Interviewer: The target is a response regulator transcription factor from Microbacteriaceae, possibly just one domain of it.

Target sequence: LIATAAPHLGGRQTDDAERALADLTAREREIFQLIGQGRTNGEIAAALHLSDSTVKAHVGRVLSKLELRNRVDAVIRAYELGVVGH

Starting nanobody, numbered sequentially along the chain: QVKLEESGGGLVQAGRSLRLSCAASEHGYVARLTGWFRQAPGKERESVAVISEQHQWDSYADSVKGRFTISRDNAKKTLYLQMNSLKPEDTAVYYCAAYEKVKDSYQSWGQGTQVTVSS

Structure prediction before any mutation:
């Protein structure tokens, strides 16, 4: 049967996203979502009240944990996982 | 299902520019995310640039940042890629792609347009 026994309908995207993002901290998940919305590091820093250097470090950790090569791939992955805005 | 058609490729000398176009064939089509990808012979397809539906933002691969500009004209349902300062390593087949959120986020792809940059 199915690898998680769940139907393949769109309702399972939330569970798949949670498994894919399990290694991210809450702050990293916030940053990943903002990357998927196309925010720059400066915009993320302003939105989360962080320094640019702190955001850059978080972005690097997100890319590493998700095995992504660059920011464009992170945007694409966010869309694939369904975590970009409604 | 949307059909995408790329055009504008060709043979160009290094340092010159090309502008690629991607037209959607489906009337009334609106993609939430659109982008350009490329694949050189013997290599994996890589992302080049993406743009939001209303061009509130865009994002570029590091290898093309500062040289390429993505844009869209929603009235014409057309996506563009302006490629300046072309280098031989930009040689590839260029594809446009769109995501549709309703159908499991699947991508629709065009047939590609060849860009060849001679030194």
């Amino acid at each position: 049967l199915i690898a998680t026994a769940a139907p393949h309908l769109g309702g399972r995207q939330t569970d798949d996203a949670e498994r894919a993002l399990a290694d991210l901290t809450a702050r990293e998940r916030e940053i990943f979502q903002l990357i998927g919305q196309g925010r720059t590091n400066g915009e993320i820093a302003a939105a989360l009240h962080l320094s640019d250097s702190t955001v850059k470090a978080h972005v690097g950790r997100v890319l590493s944990k998700l095995e992504l090569r660059n920011r464009v791939d992170a945007v694409i992955r966010a869309y694939e996982l369904g975590v970009v805005g409604h | 299902q949307v059909k995408l058609e790329e055009s504008g490729g060709g043979l160009v000398q290094a340092g010159r520019s090309l502008r690629l176009s991607c037209a959607a064939s489906e009337h009334g089509y609106v993609a939430r995310l659109t982008g350009w990808f490329r694949q050189a012979p013997g290599k994996e397809r890589e992302s080049v640039a993406v743009i939001s539906e209303q061009h509130q933002w865009d994002s570029y691969a590091d290898s093309v940042k500062g040289r390429f500009t993505i844009s869209r004209d929603n009235a014409k349902k057309t996506l563009y890629l302006q490629m300046n300062s072309l280098k031989p390593e930009d040689t590839a087949v260029y594809y446009c792609a769109a995501y549709e959120k309703v159908k499991d986020s699947y991508q629709s792809w065009g047939q590609g347009t060849q860009v060849t940059v001679s030194s």

Designer: Every structure and binding outcome discussed here is a computational prediction, not a measurement.

Interviewer: The first variant is L33N/Y99H, in the binder's CDR1 and CDR3. The starting design has no reliable placement on the target, so neither old residue has known contacts. What happens to binding?

Designer: Predicted binding gets weaker. The variant can't be placed reliably either, so contacts offer no explanation. The starting design remains the parent, the design we build on.

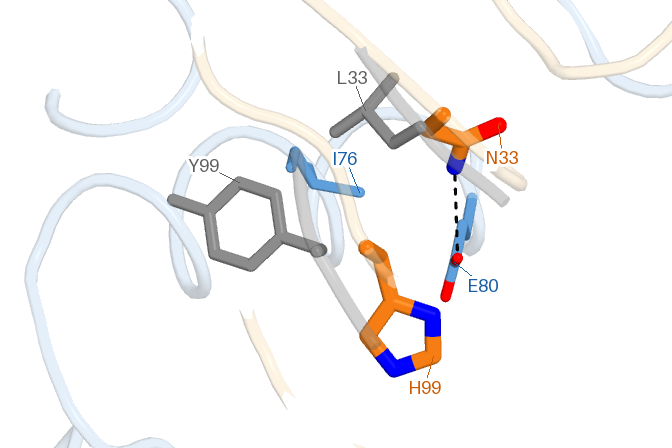
L33N/Y99H near target I76 and E80, with the old binder overlaid on the new pose, old side chains gray, new ones orange and target residues blue. Throughout, dashed lines are the polar contacts of just the one model drawn; only those that persist from model to model count as bonds in the text.

Interviewer: W57 in CDR2 also has no assignable contacts. Does W57F reduce predicted binding?

Designer: No, it's predicted to increase it. A credible pose appears, with F57 against target Q37, G38, V75 and Y79. The smaller ring probably fits this patch more easily than tryptophan. W57F joins the parent.

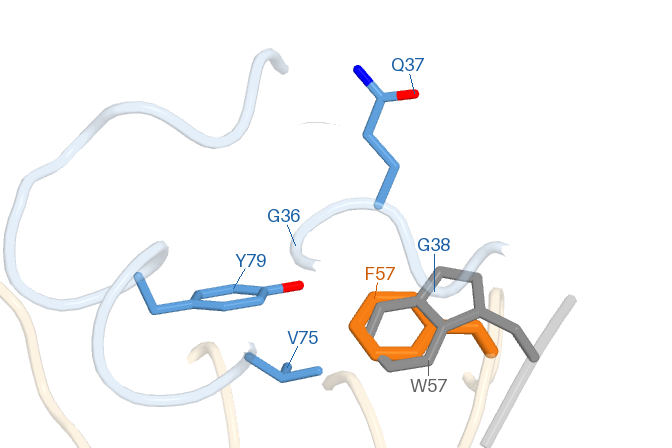
W57F with target G36, Q37, G38, V75 and Y79.

Interviewer: A31 in CDR1 makes no consistent contact with the target. Would A31S be worth keeping?

Designer: Not especially; computed binding barely changes. Serine doesn't engage the target either, so its hydroxyl seems to have little to offer. We keep A31.

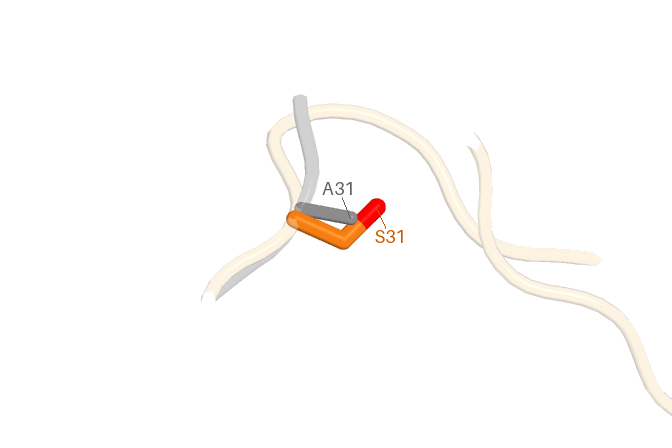
A31S, with the old binder overlaid on the new pose and no target residue close enough to draw.

Interviewer: Binder L33 rests against target V75, I76 and Y79. Would L33M be expected to raise or lower binding?

Designer: It's predicted to lower it. The pose becomes uncertain. Methionine is hydrophobic too, but longer and more flexible, so this patch may prefer a compact, branched side chain. L33 stays.

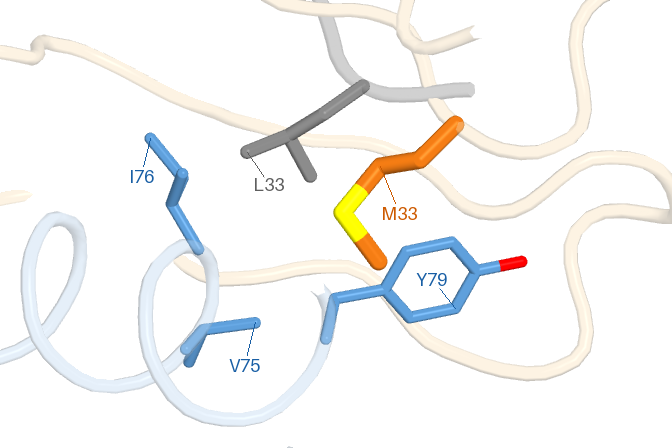
L33M with target V75, I76 and Y79.

Interviewer: Now take L33M/Y99F. L33 has those same partners, and binder Y99 lies against target Y79 and E80. Would this variant hurt the binder's grip?

Designer: Yes, it's expected to weaken it, and again no dependable pose emerges. L33M was already harmful alone, so this says little about Y99F. The parent is unchanged.

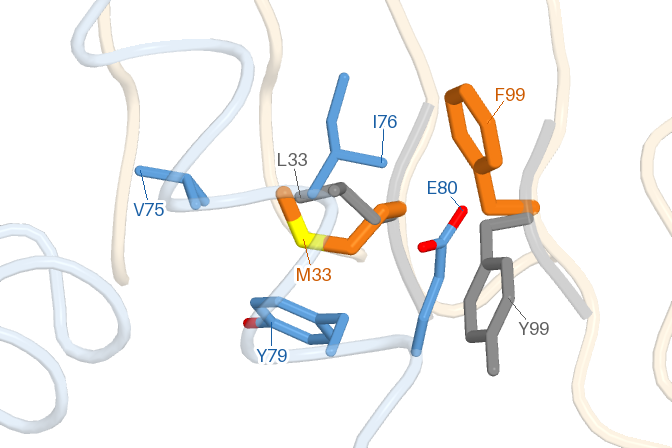
L33M/Y99F overlaid on the parent's pose, with target V75, I76, Y79 and E80.

Interviewer: Y99 still meets target Y79 and E80, while D104, also in CDR3, grazes target Q13. Tell me what Y99F/D104R does to affinity.

Designer: It raises predicted affinity. F99 packs against target I76, while R104 finds no lasting partner, and binder S47 loses a hydrogen bond to target N70. Dropping the hydroxyl may suit the hydrophobic surface, and replacing a negative charge with a positive one may suit the region around target E80. I can't separate their effects, and both are carried forward.

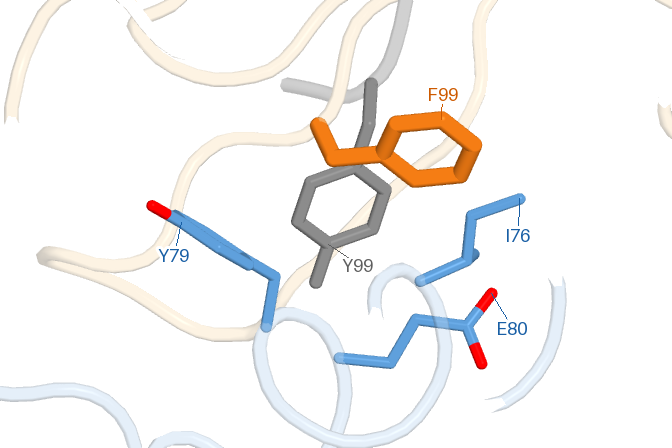
The Y99F mutation of Y99F/D104R, with target I76, Y79 and E80.

Interviewer: R32 in CDR1 only brushes target H86. What happens if we go with R32P?

Designer: Nothing really; modelled binding is roughly unchanged. P32 grazes target Y79, binder F99 moves from target I76 to Y79 and E80, and binder R45 gains a backbone hydrogen bond to target R69. The arginine at 32 seems dispensable here, but with no net gain, the parent stands.

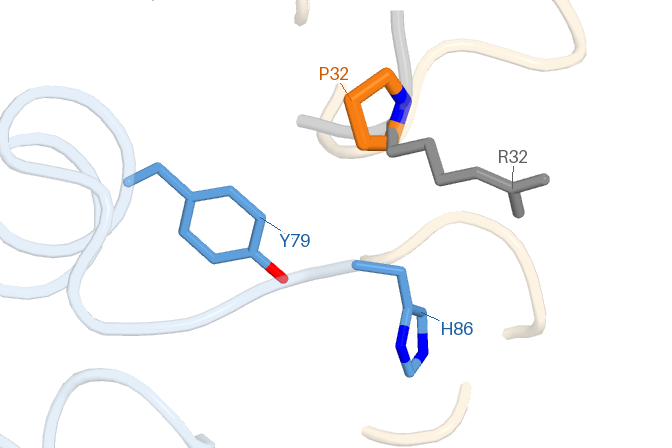
R32P with target Y79 and H86.

Interviewer: V30 in CDR1 has no regular partner on the target. Does V30S reduce modelled binding?

Designer: Yes, the prediction is that it does. S30 stays out of contact, and binder R45 and S47 actually gain hydrogen bonds to target R69 and N70, respectively. The contacts don't explain the decline; perhaps valine supports the loop's shape. We retain V30.

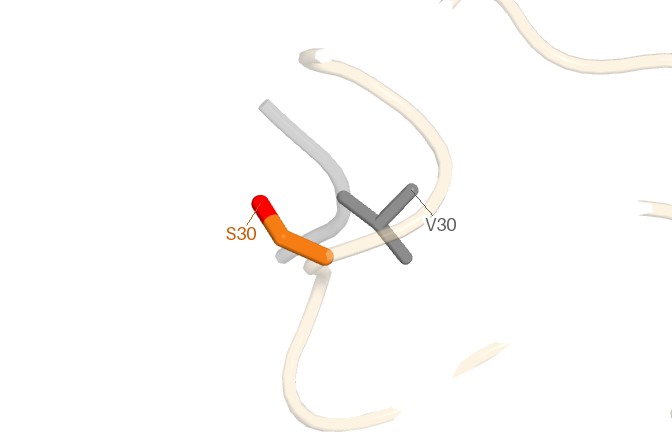
V30S, with no target residue close enough to draw.

Interviewer: S105 in CDR3 makes slight contact with target E80. If S105T were adopted, would it be worth keeping?

Designer: No, computed binding declines. T105 loses that contact and the pose shifts. Binder F99 trades target I76 for Y79 and E80, while binder Y106 reaches I76. The extra methyl may nudge the loop into a less favorable arrangement, so S105 stays.

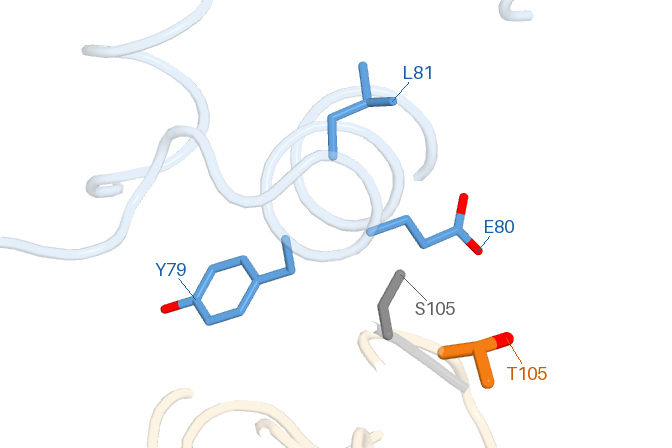
S105T with target Y79, E80 and L81.

Interviewer: V50 in CDR2 sits against target V72, V75 and I76, and binder F99 also touches I76. Is V50N/F99N predicted to raise or lower binding?

Designer: It's expected to lower it, and by a lot. The binder no longer has a trustworthy placement. Polar amides are probably poor replacements against such a hydrophobic surface, though I can't apportion the damage. Neither mutation is kept.

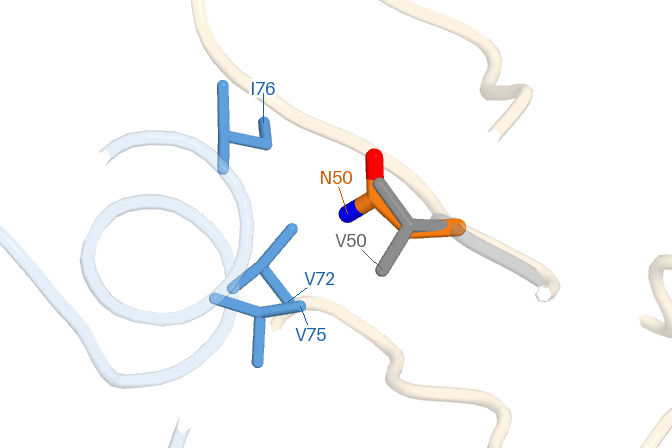
The V50N mutation of V50N/F99N overlaid on the parent's pose, with target V72, V75 and I76.

Interviewer: Binder L33 covers target V75, I76 and Y79, and S52 in CDR2 hydrogen-bonds to that Y79. Would L33G/S52N hurt the grip?

Designer: Yes, it's predicted to weaken it severely, leaving the pose unresolved. Glycine removes the packing side chain, and asparagine may be too long to reproduce serine's hydrogen bond. Either or both could be responsible, and the parent stays as it is.

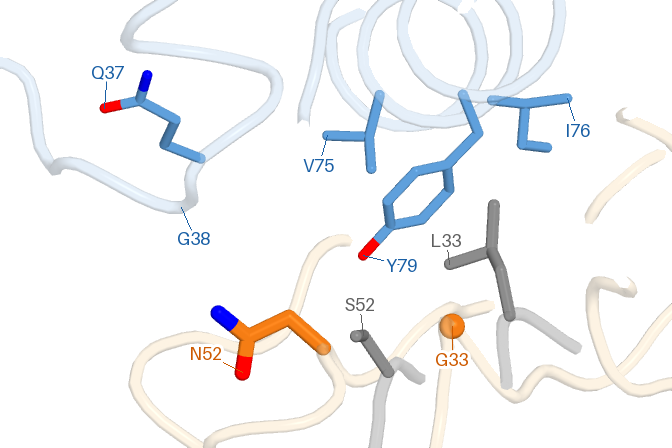
L33G/S52N with target Q37, G38, V75, I76 and Y79.

Interviewer: Y106 in CDR3 has no persistent target contact in the parent. Tell me what Y106F does to affinity.

Designer: It raises it in the model. F106 settles against target I76, which binder L33 and F99 no longer touch. F99 now meets target Y79 and E80, and binder R104 also packs against E80. Without its hydroxyl, the ring at 106 is probably easier to bury beside isoleucine. Y106F enters the parent.

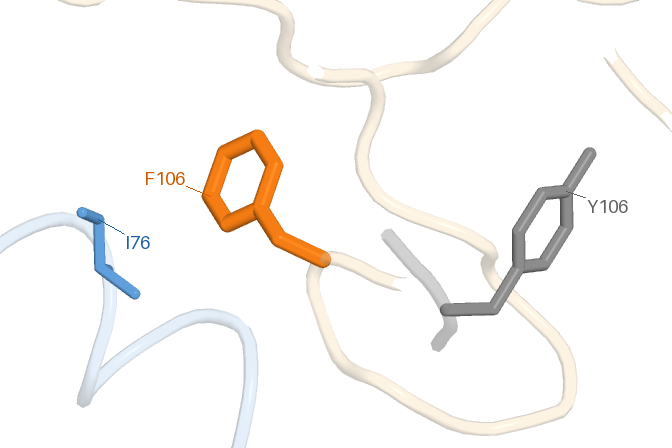
Y106F with target I76, the old binder overlaid on the new pose.

Interviewer: Binder L33 now contacts target V75 and Y79, and F99 contacts target Y79 and E80. What happens with L33I/F99K?

Designer: Predicted binding gets much weaker, with no convincing pose. Lysine might seem a good partner for E80, but it gives up the ring and may bring a charge into a largely nonpolar contact. Isoleucine also changes the shape at 33, so this variant alone can't assign blame. We keep neither.

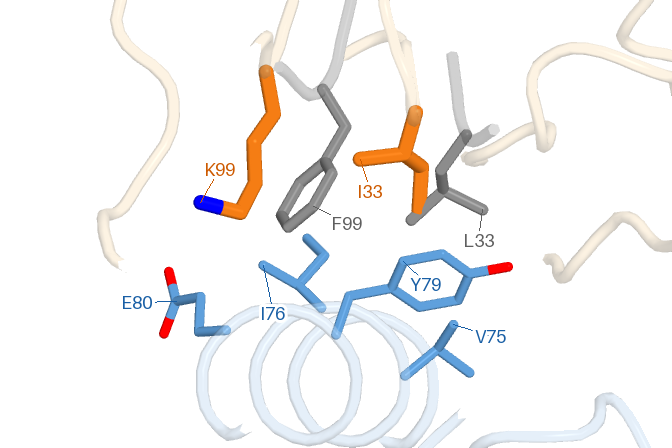
L33I/F99K with target V75, I76, Y79 and E80.

Interviewer: In this parent, binder R32 lies against target Y79 and hydrogen-bonds to the backbone of target G85. Q56 in CDR2 has no stable contact. Does R32P/Q56G reduce computed binding?

Designer: No, it's predicted to increase it. P32 only skims Y79, and G56 stays out of contact. Elsewhere, binder S52 and H55 gain hydrogen bonds to target Y79, H55 gains another to the backbone of target V84, and binder F57 loses contact with Y79.

Glycine may let CDR2 bend into a shape that makes those bonds. R32P alone was neutral, but in an earlier parent, and Q56G is untested alone, so the credit stays with the pair. Both are carried forward.

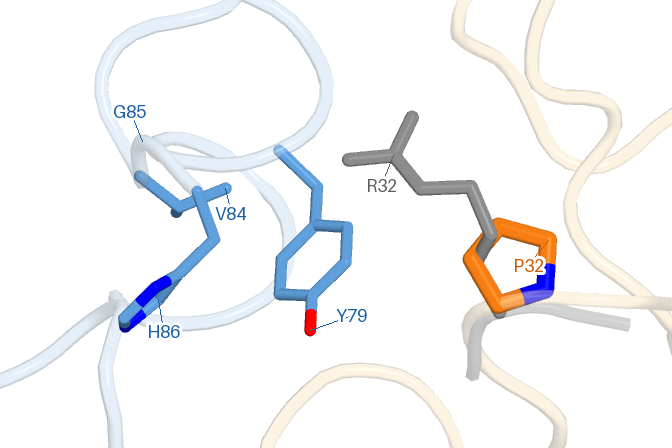
The R32P mutation of R32P/Q56G, with target Y79, V84, G85 and H86.

Interviewer: Binder L33 now nestles against target I76 and Y79. Would L33I alone be worth keeping?

Designer: Not especially; expected binding barely changes. I33 keeps the Y79 contact but not I76. Another compact, branched hydrophobic residue seems acceptable here. That points toward lysine as the problem in L33I/F99K, although the parent has since changed. L33 stays.

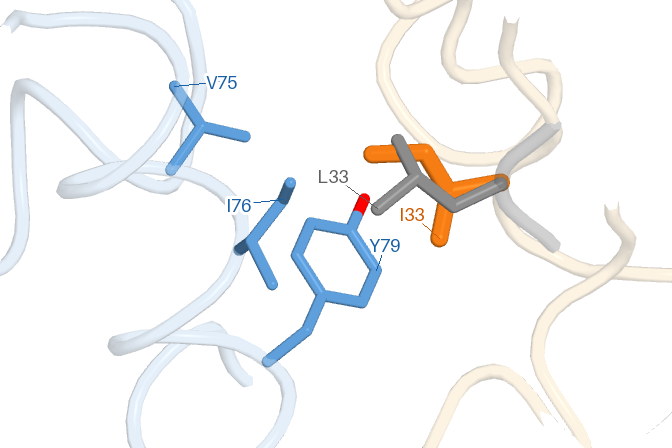
L33I with target V75, I76 and Y79.

Interviewer: Binder F57 lies against target Q37, G38 and V75. Relative to the parent, would F57E be expected to raise or lower binding?

Designer: Lower it, the predictions say. E57 ends up near the negative charge of target E43, and the pose shifts. Binder V50 gains contact with target V75, but the S52 and H55 hydrogen bonds to target Y79 and V84 disappear. Charge repulsion and the missing ring probably both unsettle CDR2. F57 stays.

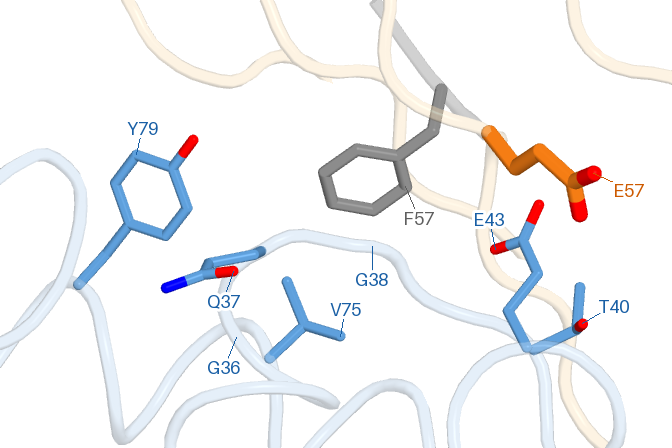
F57E with target G36, Q37, G38, T40, E43, V75 and Y79.

Interviewer: Which design comes out best overall?

Designer: The current parent, R32P/Q56G/W57F/Y99F/D104R/Y106F. It has a confidently modelled interface and is predicted to bind far better than the start.

Final sequence: QVKLEESGGGLVQAGRSLRLSCAASEHGYVAPLTGWFRQAPGKERESVAVISEQHGFDSYADSVKGRFTISRDNAKKTLYLQMNSLKPEDTAVYYCAAFEKVKRSFQSWGQGTQVTVSS

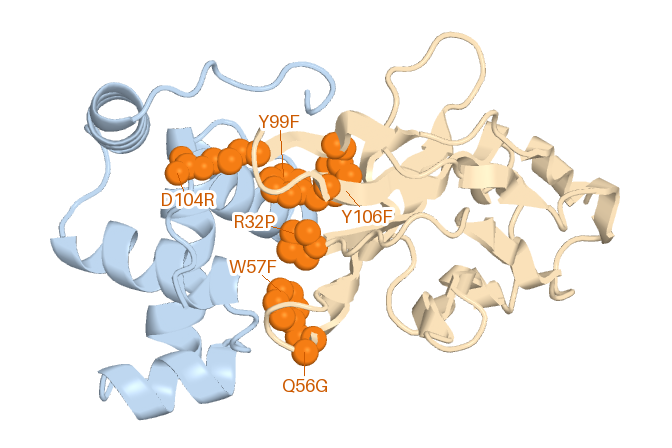
The whole final complex, with the target pale blue, the binder pale orange and side chains that differ from the start as orange spheres.

Interviewer: So what does this target want from a binder?

Designer: The predictions favor hydrophobic cover for the target's helical face at V72, V75, I76 and Y79. On the binder, that means leucine or isoleucine at 33, valine at 50 against V72 and I76, and phenylalanines at 57, 99 and 106. F57 covers target Q37, G38 and V75, F99 meets Y79 and E80, and F106 joins framework F37 on I76.

Polar contacts surround this core, though their individual contributions are untested. Binder S52 and H55 hydrogen-bond to target Y79, and H55 also to the V84 backbone, in a design carrying P32 and G56. Binder R104 hydrogen-bonds to target Q13 and packs against E80. From the framework, E44 forms a salt bridge with target R69, and S47 hydrogen-bonds to target D73.

The predictions argue against methionine at 33, tryptophan at 57, and a negative charge at 57 near target E43. Variants that put polar or charged residues at 33, 50 or 99, or glycine at 33, also fare badly, though always as paired mutations. The predictions also favor keeping binder V30 and S105, where even small changes lower computed binding despite little direct contact.